Target, an antitoxin Xre/MbcA/ParS-like toxin-binding domain-containing protein from Acetobacteraceae: MSHSQPQETTDYESALEMRAGGSLSAEDVGHLLGVTLQEVDKRRRERALLAIQHGDEWAYPRAQFAGTETIPYLARVVEGLEVSGPWVTSEFLITPDDTLDGLTPREALLQGGEMRDRVLSLVRGWSEGEGFP
Starting design, a 68-residue minibinder and the first working design: MDLEEMLEEGKRAVKDPNISTKEAIEMVFGYQKYVNKNGNLEDPKVRRILRELMKLDMFAKKKLKEEQ

This is the structural model for those sequences.
Amino acid sequence: MSHSQPQETTDYESALEMRAGGSLSAEDVGHLLGVTLQEVDKRRRERALLAIQHGDEWAYPRAQFAGTETIPYLARVVEGLEVSGPWVTSEFLITPDDTLDGLTPREALLQGGEMRDRVLSLVRGWSEGEGFP
Amino acid sequence: MDLEEMLEEGKRAVKDPNISTKEAIEMVFGYQKYVNKNGNLEDPKVRRILRELMKLDMFAKKKLKEEQ
Repeated sequence: MSHSQPQETTDYESALEMRAGGSLSAEDVGHLLGVTLQEVDKRRRERALLAIQHGDEWAYPRAQFAGTETIPYLARVVEGLEVSGPWVTSEFLITPDDTLDGLTPREALLQGGEMRDRVLSLVRGWSEGEGFP
Repeated sequence: MDLEEMLEEGKRAVKDPNISTKEAIEMVFGYQKYVNKNGNLEDPKVRRILRELMKLDMFAKKKLKEEQ
């Protein structure tokens, strides 16, 4: 019964991870950001990084990074969508949205200005339950 | 059942007093998985449905957390 679903869940998680551009290990994140492993772990615990737990290790979706730094306002997104968990947060970042003129939230945050403000409004509205019973 | 119907079923389940919040979350997640696996994500209608399912998931999970 329960084992009849694990393959489908794994397929979904794998597909979502690939749409996000894959993921990095904590060591790879440290190299990318130019910080220690301890700093990577600290930022994860502070919800300044998006992390998905794979067994005893953490995977960091690539979509949260641009060049050698995190995308703007990543912590606001991670904190605001905390209840939904890291998979839904990753999916949020990479799914185009008509209210963002077809941009993904990642693209909108990178663009800045009005598009960034719209993303932050979406996150705030979601965290407060706007538009639902 | 088409994708729009899945979204509407998810919305109904979250509101239905005879469906536990946990059951509703499982239902919404099942629809999310189905849309991700089978939906044409280049189609704006499919993207909208997926986004609404994500919002519904968050709402239901918050409701469950408040019940605990």

The site on the target combines helix surfaces with two loop stretches. Y12, R19, W87, V88, E91 and F92 lie on helices, as do L81, V83, S84 and W126. T95 to D98 form one loop stretch, and G129 to P133 another. The surface is therefore mixed: aromatic and aliphatic side chains sit beside acidic E91, D97 and D98, with basic R19 at one edge.

The binder meets it mainly with helices 2 and 3. On helix 2, F29 and K33 pack on Y12, Q32 hydrogen-bonds to E91, and N36 reaches R19 and E91. On helix 3, R47 packs on P96, L50 on E91, and R51 pairs with D97. M54 lies across V88, E91, T95 and W126, M58 packs on L81 and W126, and K55, L56 and F59 cover F132. K61 and K62 reach S84 and S127.

Every complex here is a computed model, and every verdict on binding is a prediction drawn from how that modeled interface scores, not a laboratory measurement.

The N36->S mutant, changed in the middle of helix 2, is strongly favored by the calculation, and S36 enters the working design. N36 packs on Y12 and hydrogen-bonds to R19 and E91; the smaller S36 does the same. The local contacts therefore don't explain the size of the gain. Elsewhere, R47 gains a salt bridge with D98, K37 touches D11 and K65 touches V83, while L41 loses R19.

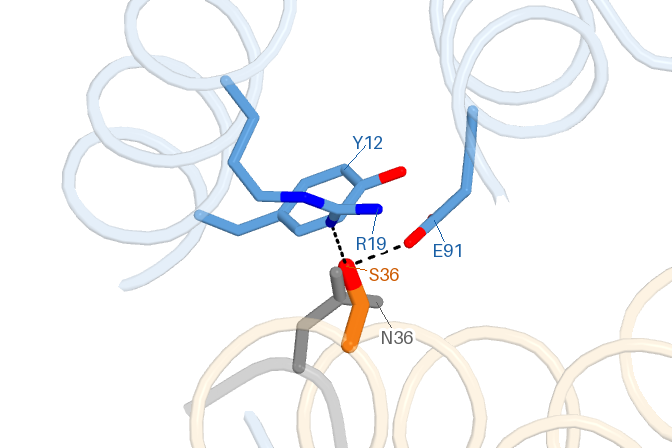
N36->S near Y12, R19 and E91, with the old side chain in gray, the new one in orange and the target's residues in blue. Each close-up shows one of several predicted models, with close polar atoms joined by dashes; the description keeps to bonds found in a majority of the models.

The K15->T/K55->W/K61->A mutant changes helix 1 once and helix 3 twice, and its predicted affinity drops sharply. The working design stays as it was. Beforehand, K15 makes marginal contact with P133, K55 packs on W126, and K61 packs on V83 and hydrogen-bonds to the backbone of S84. None of the three new side chains is placed reliably by the model. Losing two lysines may matter, but the changes come together and can't be separated.

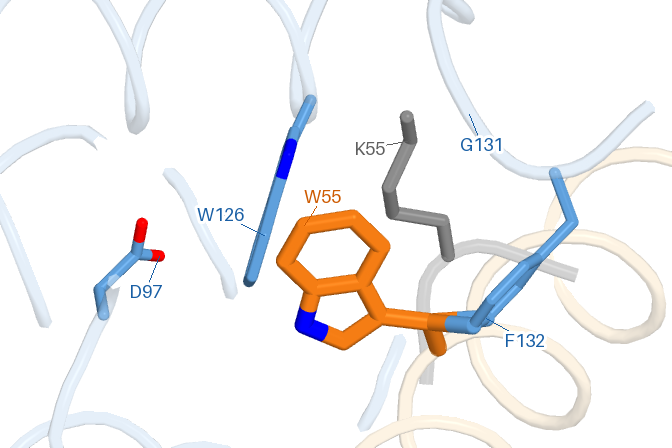
K55->W beside D97, W126, G131 and F132 of the target.

The G30->T mutant, on helix 2, ranks level with the working design and is not carried forward. Neither G30 nor T30 has a lasting contact with the target, so a near-zero effect is unsurprising.

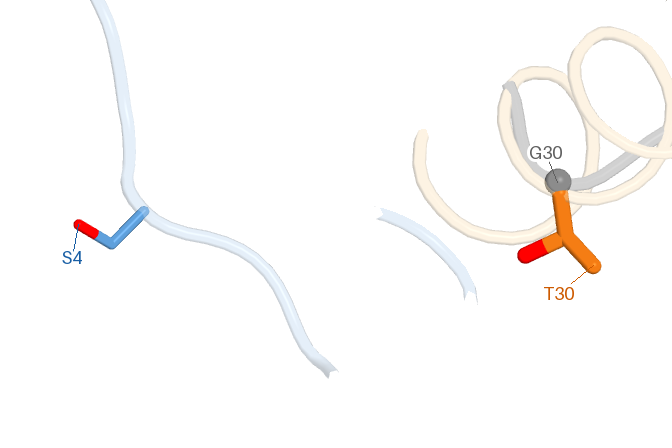
G30->T, with S4 the nearest target residue drawn.

The S36->L mutant returns to the middle of helix 2 and ranks far worse, so S36 stays. S36 packs on Y12 and hydrogen-bonds to R19 and E91, whereas L36 has no dependable placement. A likely reason is polarity: leucine's side chain cannot hydrogen-bond to these two charged residues.

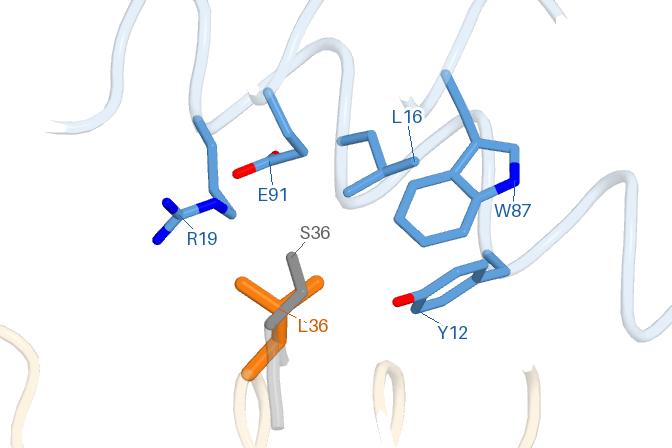
S36->L among Y12, L16, R19, W87 and E91.

The Y31->W/L50->Q mutant, with one change on helix 2 and one on helix 3, is predicted to impair binding and is set aside. Position 31 has no lasting target contact with either aromatic. L50 packs on E91; Q50 keeps that packing and adds a hydrogen bond to E91. K37 also gains a salt bridge with D11, though K65 loses V83. These contacts do not account for the poorer ranking, and neither change can be singled out.

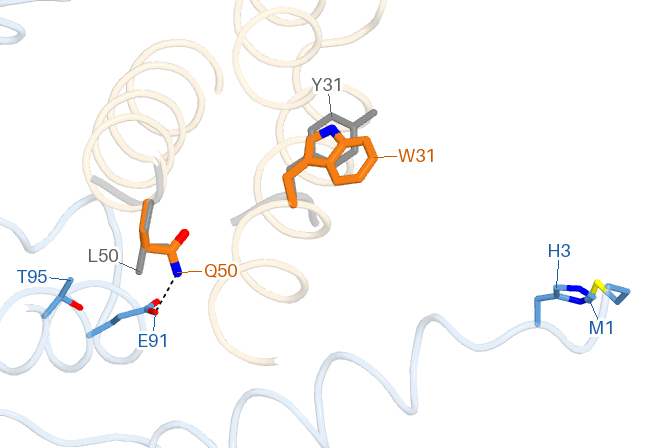
Y31->W and L50->Q, with M1, H3, E91 and T95 of the target.

The K37->V/R47->E mutant, changed late in helix 2 and early in helix 3, is strongly disfavored by the calculation. The working design keeps K37 and R47. K37 packs on D11, while R47 packs on P96 and forms a salt bridge with D98. Neither replacement is modeled with confidence. Charge offers a plausible reason: E47 would put a negative side chain near D98, and V37 removes a positive one near D11. How much each contributes is unknown.

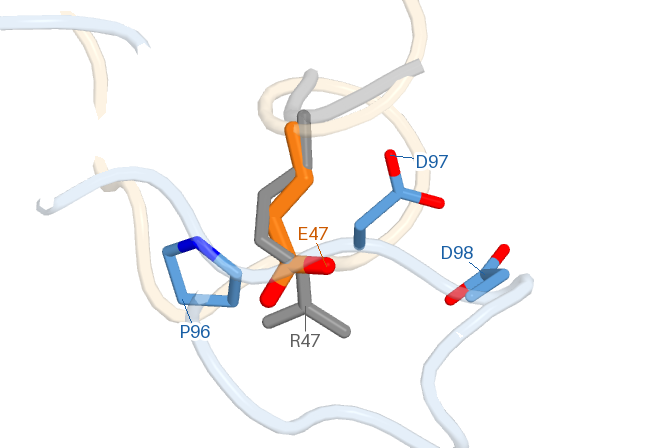
R47->E facing P96, D97 and D98.

The M54->R mutant, in the middle of helix 3, is expected to reduce affinity by a large margin, and M54 is retained. M54 packs on V88, E91, F92 and W126. R54 still packs on V88, F92 and W126 and gains a salt bridge with E91, while D57 gains a hydrogen bond to S84. Against that, K37 loses D11, R51 loses its packing on D97, and K65 loses V83. The new salt bridge evidently does not compensate, perhaps because a charged side chain suits this largely hydrophobic patch poorly.

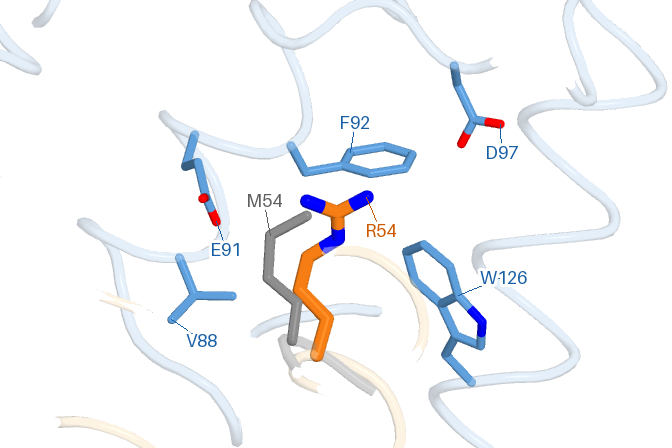
M54->R over V88, E91, F92, D97 and W126.

The R47->K mutant, at the start of helix 3, ranks far worse than the working design, which keeps R47. R47 packs on P96 and pairs with D98; K47 has no trustworthy modeled position. Both side chains are positively charged, so charge alone does not explain the drop.

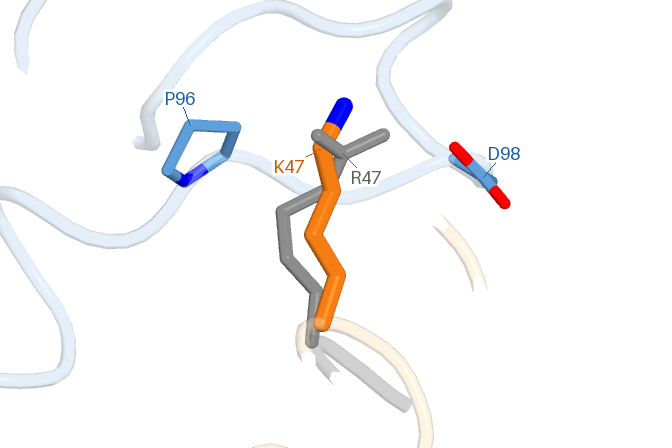
R47->K beside P96 and D98.

The M58->S mutant, farther along helix 3, is disfavored by the calculation, and M58 remains. M58 packs on L81, W126 and S127. S58 gives up that packing for a hydrogen bond to S84. K61 gains contact with S84, and K65 loses V83. The likely cost is hydrophobic: serine is smaller and more polar than methionine beside L81 and W126.

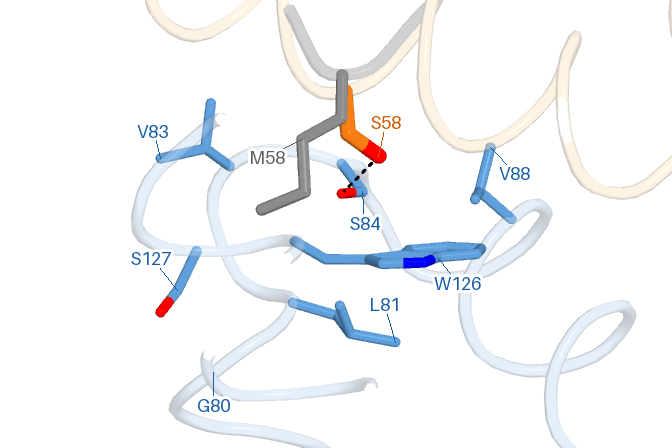
M58->S among G80, L81, V83, S84, V88, W126 and S127.

The R51->A mutant, also on helix 3, lowers predicted affinity, and R51 stays in the working design. R51 packs on D97 and W126 and forms a salt bridge with D97. A51 keeps only a marginal touch on W126. Loss of the charge pairing is a reasonable explanation, although K65 also loses V83 as K61 gains S84.

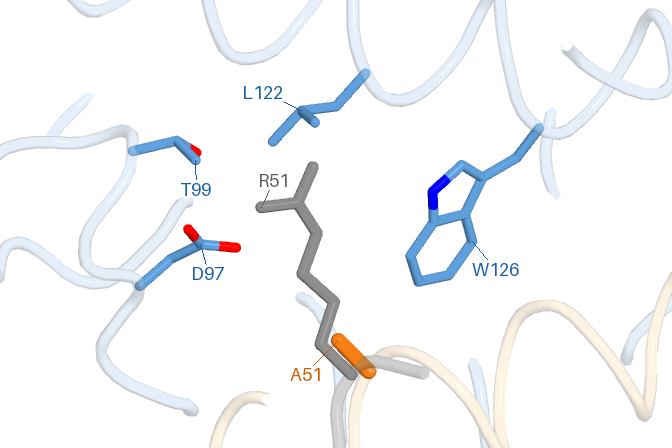
R51->A near D97, T99, L122 and W126.

The R47->H/F59->Y mutant, with both changes on helix 3, ranks better and becomes the working design. R47 packs on P96 and pairs with D98; H47 packs on T95 and P96 without that salt bridge. Y59 keeps the packing F59 has on F132. K37 now pairs with D11, and L41 packs on R19. Preserved aromatic contact at 59 may help, but the gain belongs to the pair, not to either change alone.

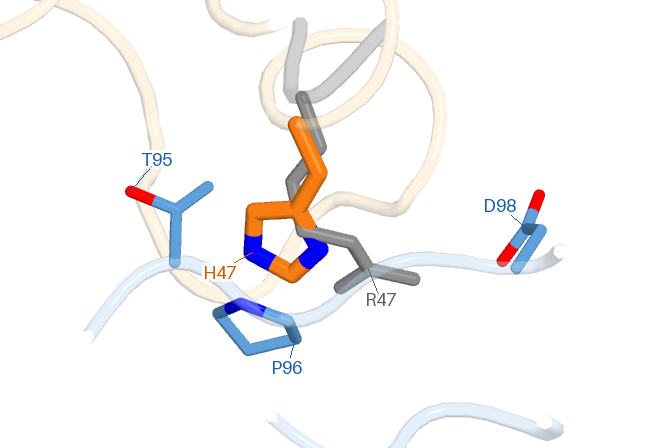
R47->H beside T95, P96 and D98.

The K33->R mutant, on helix 2, is predicted to impair binding, so K33 is kept. K33 packs on Y12; R33 does too, and adds a hydrogen bond to T9. The listed contacts give no reason for the loss.

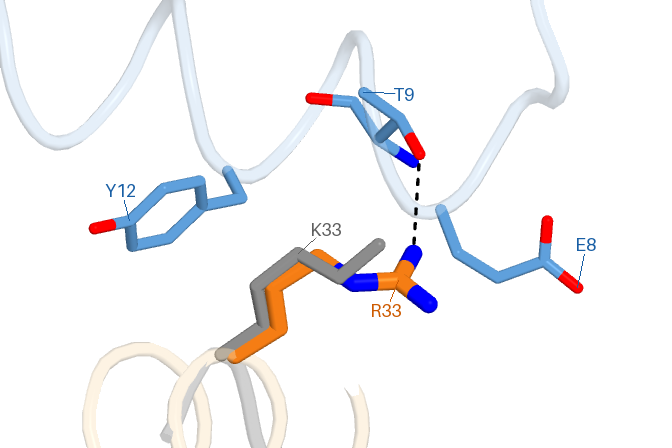
K33->R near E8, T9 and Y12.

The M54->R mutant appears again, now with H47 and Y59 in the background, and again ranks worse. M54 stays. This time R54 packs on V88 and F92 and pairs with E91, but loses W126. H47 gains packing on D97 and a hydrogen bond to the backbone of D98, and P44 gains D98. In exchange, Q32 loses its hydrogen bond to Y12, S36 loses the one to E91, and H47 loses T95. As before, pairing with E91 appears not to repay the lost hydrophobic contact.

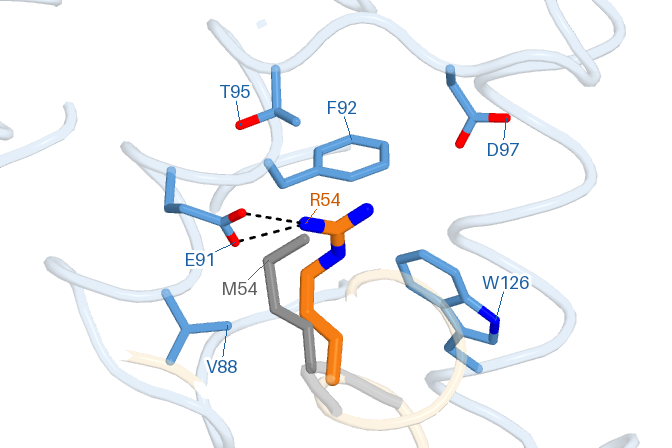
M54->R in the H47/Y59 background, with V88, E91, F92, T95, D97 and W126.

The Q32->L mutant, on helix 2, is favored by the calculation, and L32 joins the working design. Q32 hydrogen-bonds to Y12 and E91, while L32 only grazes V88 and E91. Around it, F29 gains V88, L50 gains T95, and R51 gains a salt bridge with D98. A nonpolar side chain may suit the neighborhood of V88 better, though L32's own contacts are slight.

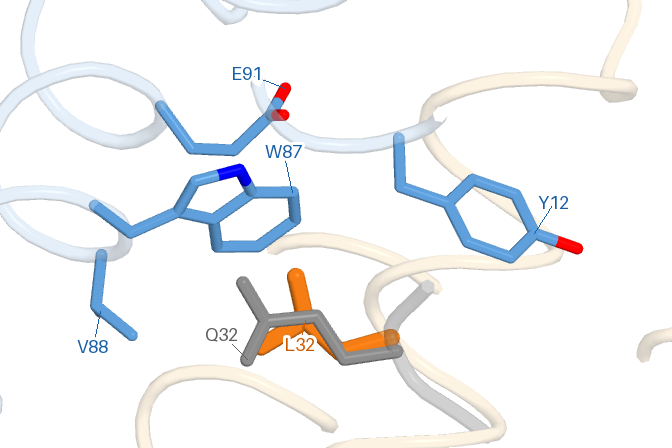
Q32->L between Y12, W87, V88 and E91.

The L50->M/R51->N/K55->R mutant, with three changes along helix 3, is expected to enhance affinity and becomes the working design. L50 packs on T95, and M50 packs on both E91 and T95. R51 gives up its salt bridges with D97 and D98, and N51 instead hydrogen-bonds to the backbone of P96. K55 packs on W126 and F132; R55 keeps only W126. H47 gains a hydrogen bond to D98, M58 gains V83 but loses F132, L56 trades P133 for F132, and K33 loses Y12. The new polar contacts may offset the lost charge pairs, but no single change earns the credit.

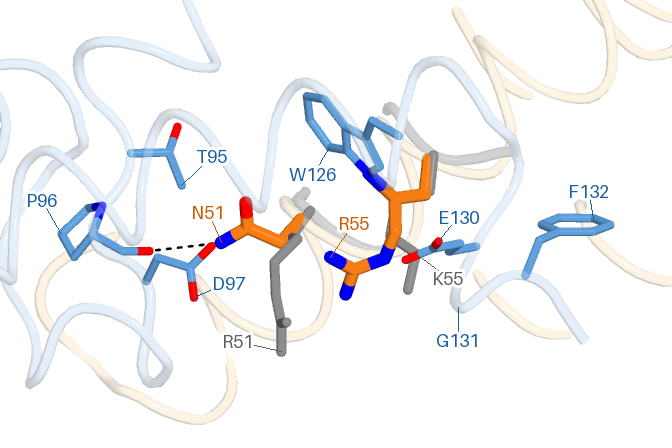
R51->N and K55->R around T95, P96, D97, W126, E130, G131 and F132.

The M58->R mutant, on helix 3, is predicted to weaken binding, and the working design keeps M58. M58 packs on L81, V83, W126 and S127. R58 still packs on L81 and W126 and hydrogen-bonds to the backbone of G80 and W126, but loses V83 and S127. K15 gains P133, and the backbone of S36 gains a hydrogen bond to R19. Hydrophobic packing again seems worth more here than added polar contacts.

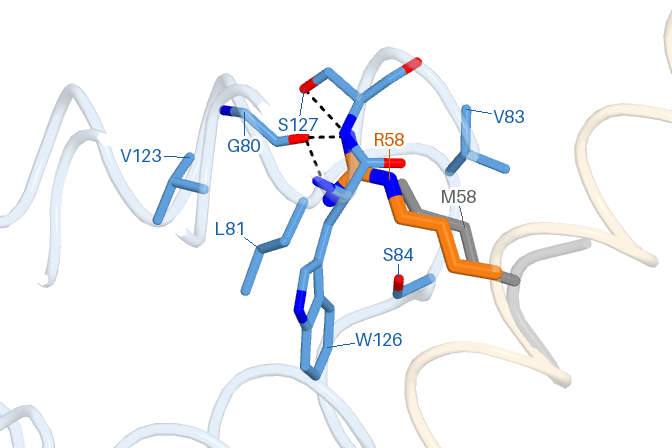
M58->R among G80, L81, V83, S84, V123, W126 and S127.

The G10->A/K37->L/M58->V mutant, with one change on each helix, shows no real change in predicted affinity, and nothing is carried forward. Position 10 has no lasting target contact before or after. K37 has none either, while L37 packs on D11 and Y12. V58 keeps W126 and makes a hydrogen bond to S84 through its own backbone, but loses L81, V83 and S127. F29, L32 and S36 lose W87, as K15 gains P133 and both K33 and S36 gain Y12. Gains and losses may cancel, but the separate effects are hidden.

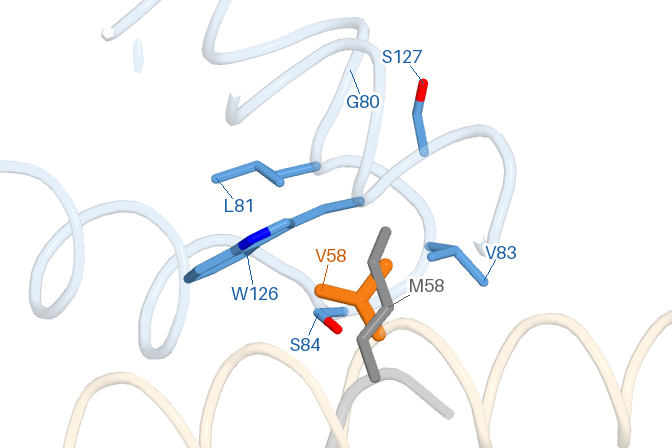
M58->V near G80, L81, V83, S84, W126 and S127.

The S36->Y/H47->G mutant, on helices 2 and 3, ranks far worse, and S36 and H47 stay. S36 hydrogen-bonds to R19 and E91 and packs on W87. Y36 packs on R19 and E91 and hydrogen-bonds to the backbone of E17 and R19. H47 packs on P96 and hydrogen-bonds to D98, while G47 leaves only slight contact with T95 and P96. Glycine's missing side chain fits the loss at 47, but the bulk of Y36 may matter too.

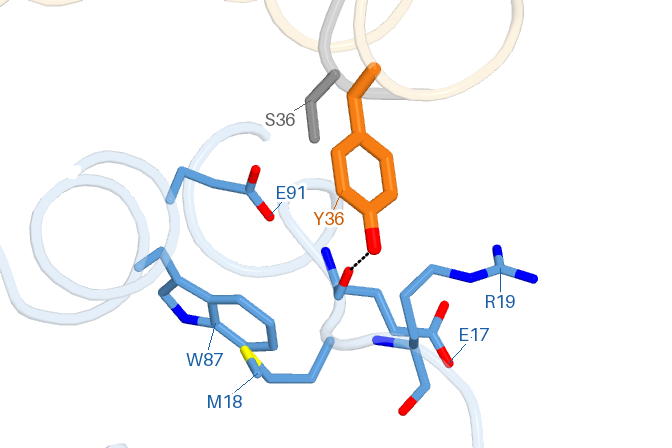
S36->Y with E17, M18, R19, W87 and E91.

The overall best is the working design that took in M50, N51 and R55. It also carries S36, H47, Y59 and L32, and ranks far better than the starting design.

Final design: MDLEEMLEEGKRAVKDPNISTKEAIEMVFGYLKYVSKNGNLEDPKVHRIMNELMRLDMYAKKKLKEEQ

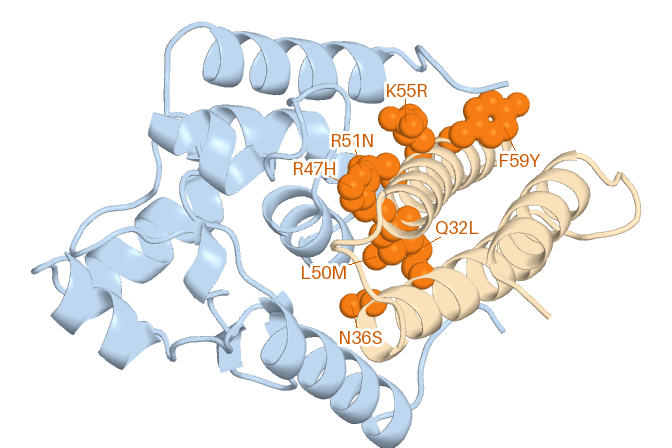
The whole final complex, with the target in pale blue, the binder in pale orange and the side chains that differ from the start as orange spheres.

What the predictions favor is a hydrophobic core with selective polar contacts around it. Positions 54 and 58 carry the core. M54 covers V88, F92 and W126, and arginine there ranks worse in both backgrounds. M58 covers L81, V83 and W126; serine and arginine each rank worse, while valine is neutral only alongside two other changes.

Position 36 favors a small polar side chain near R19 and E91. Serine ranks above asparagine, and leucine is strongly disfavored; tyrosine's part in its paired mutant is unresolved. Position 32 favors leucine over glutamine, even though hydrogen bonds are lost.

Around T95 to D98, position 47 needs particular care. Lysine is strongly disfavored in place of arginine, and histidine is favored together with Y59. Glutamate and glycine appear only in poorly ranked pairs. At 51, arginine ranks above alanine, while asparagine is acceptable alongside M50 and R55, so a polar side chain that can reach this loop seems useful. At 59, an aromatic side chain keeps contact with F132.

The main things to avoid are charge or lost packing at 54 and 58, and leucine at 36. An added hydrogen bond or salt bridge is not enough by itself to predict a gain, as K33->R and M54->R both show.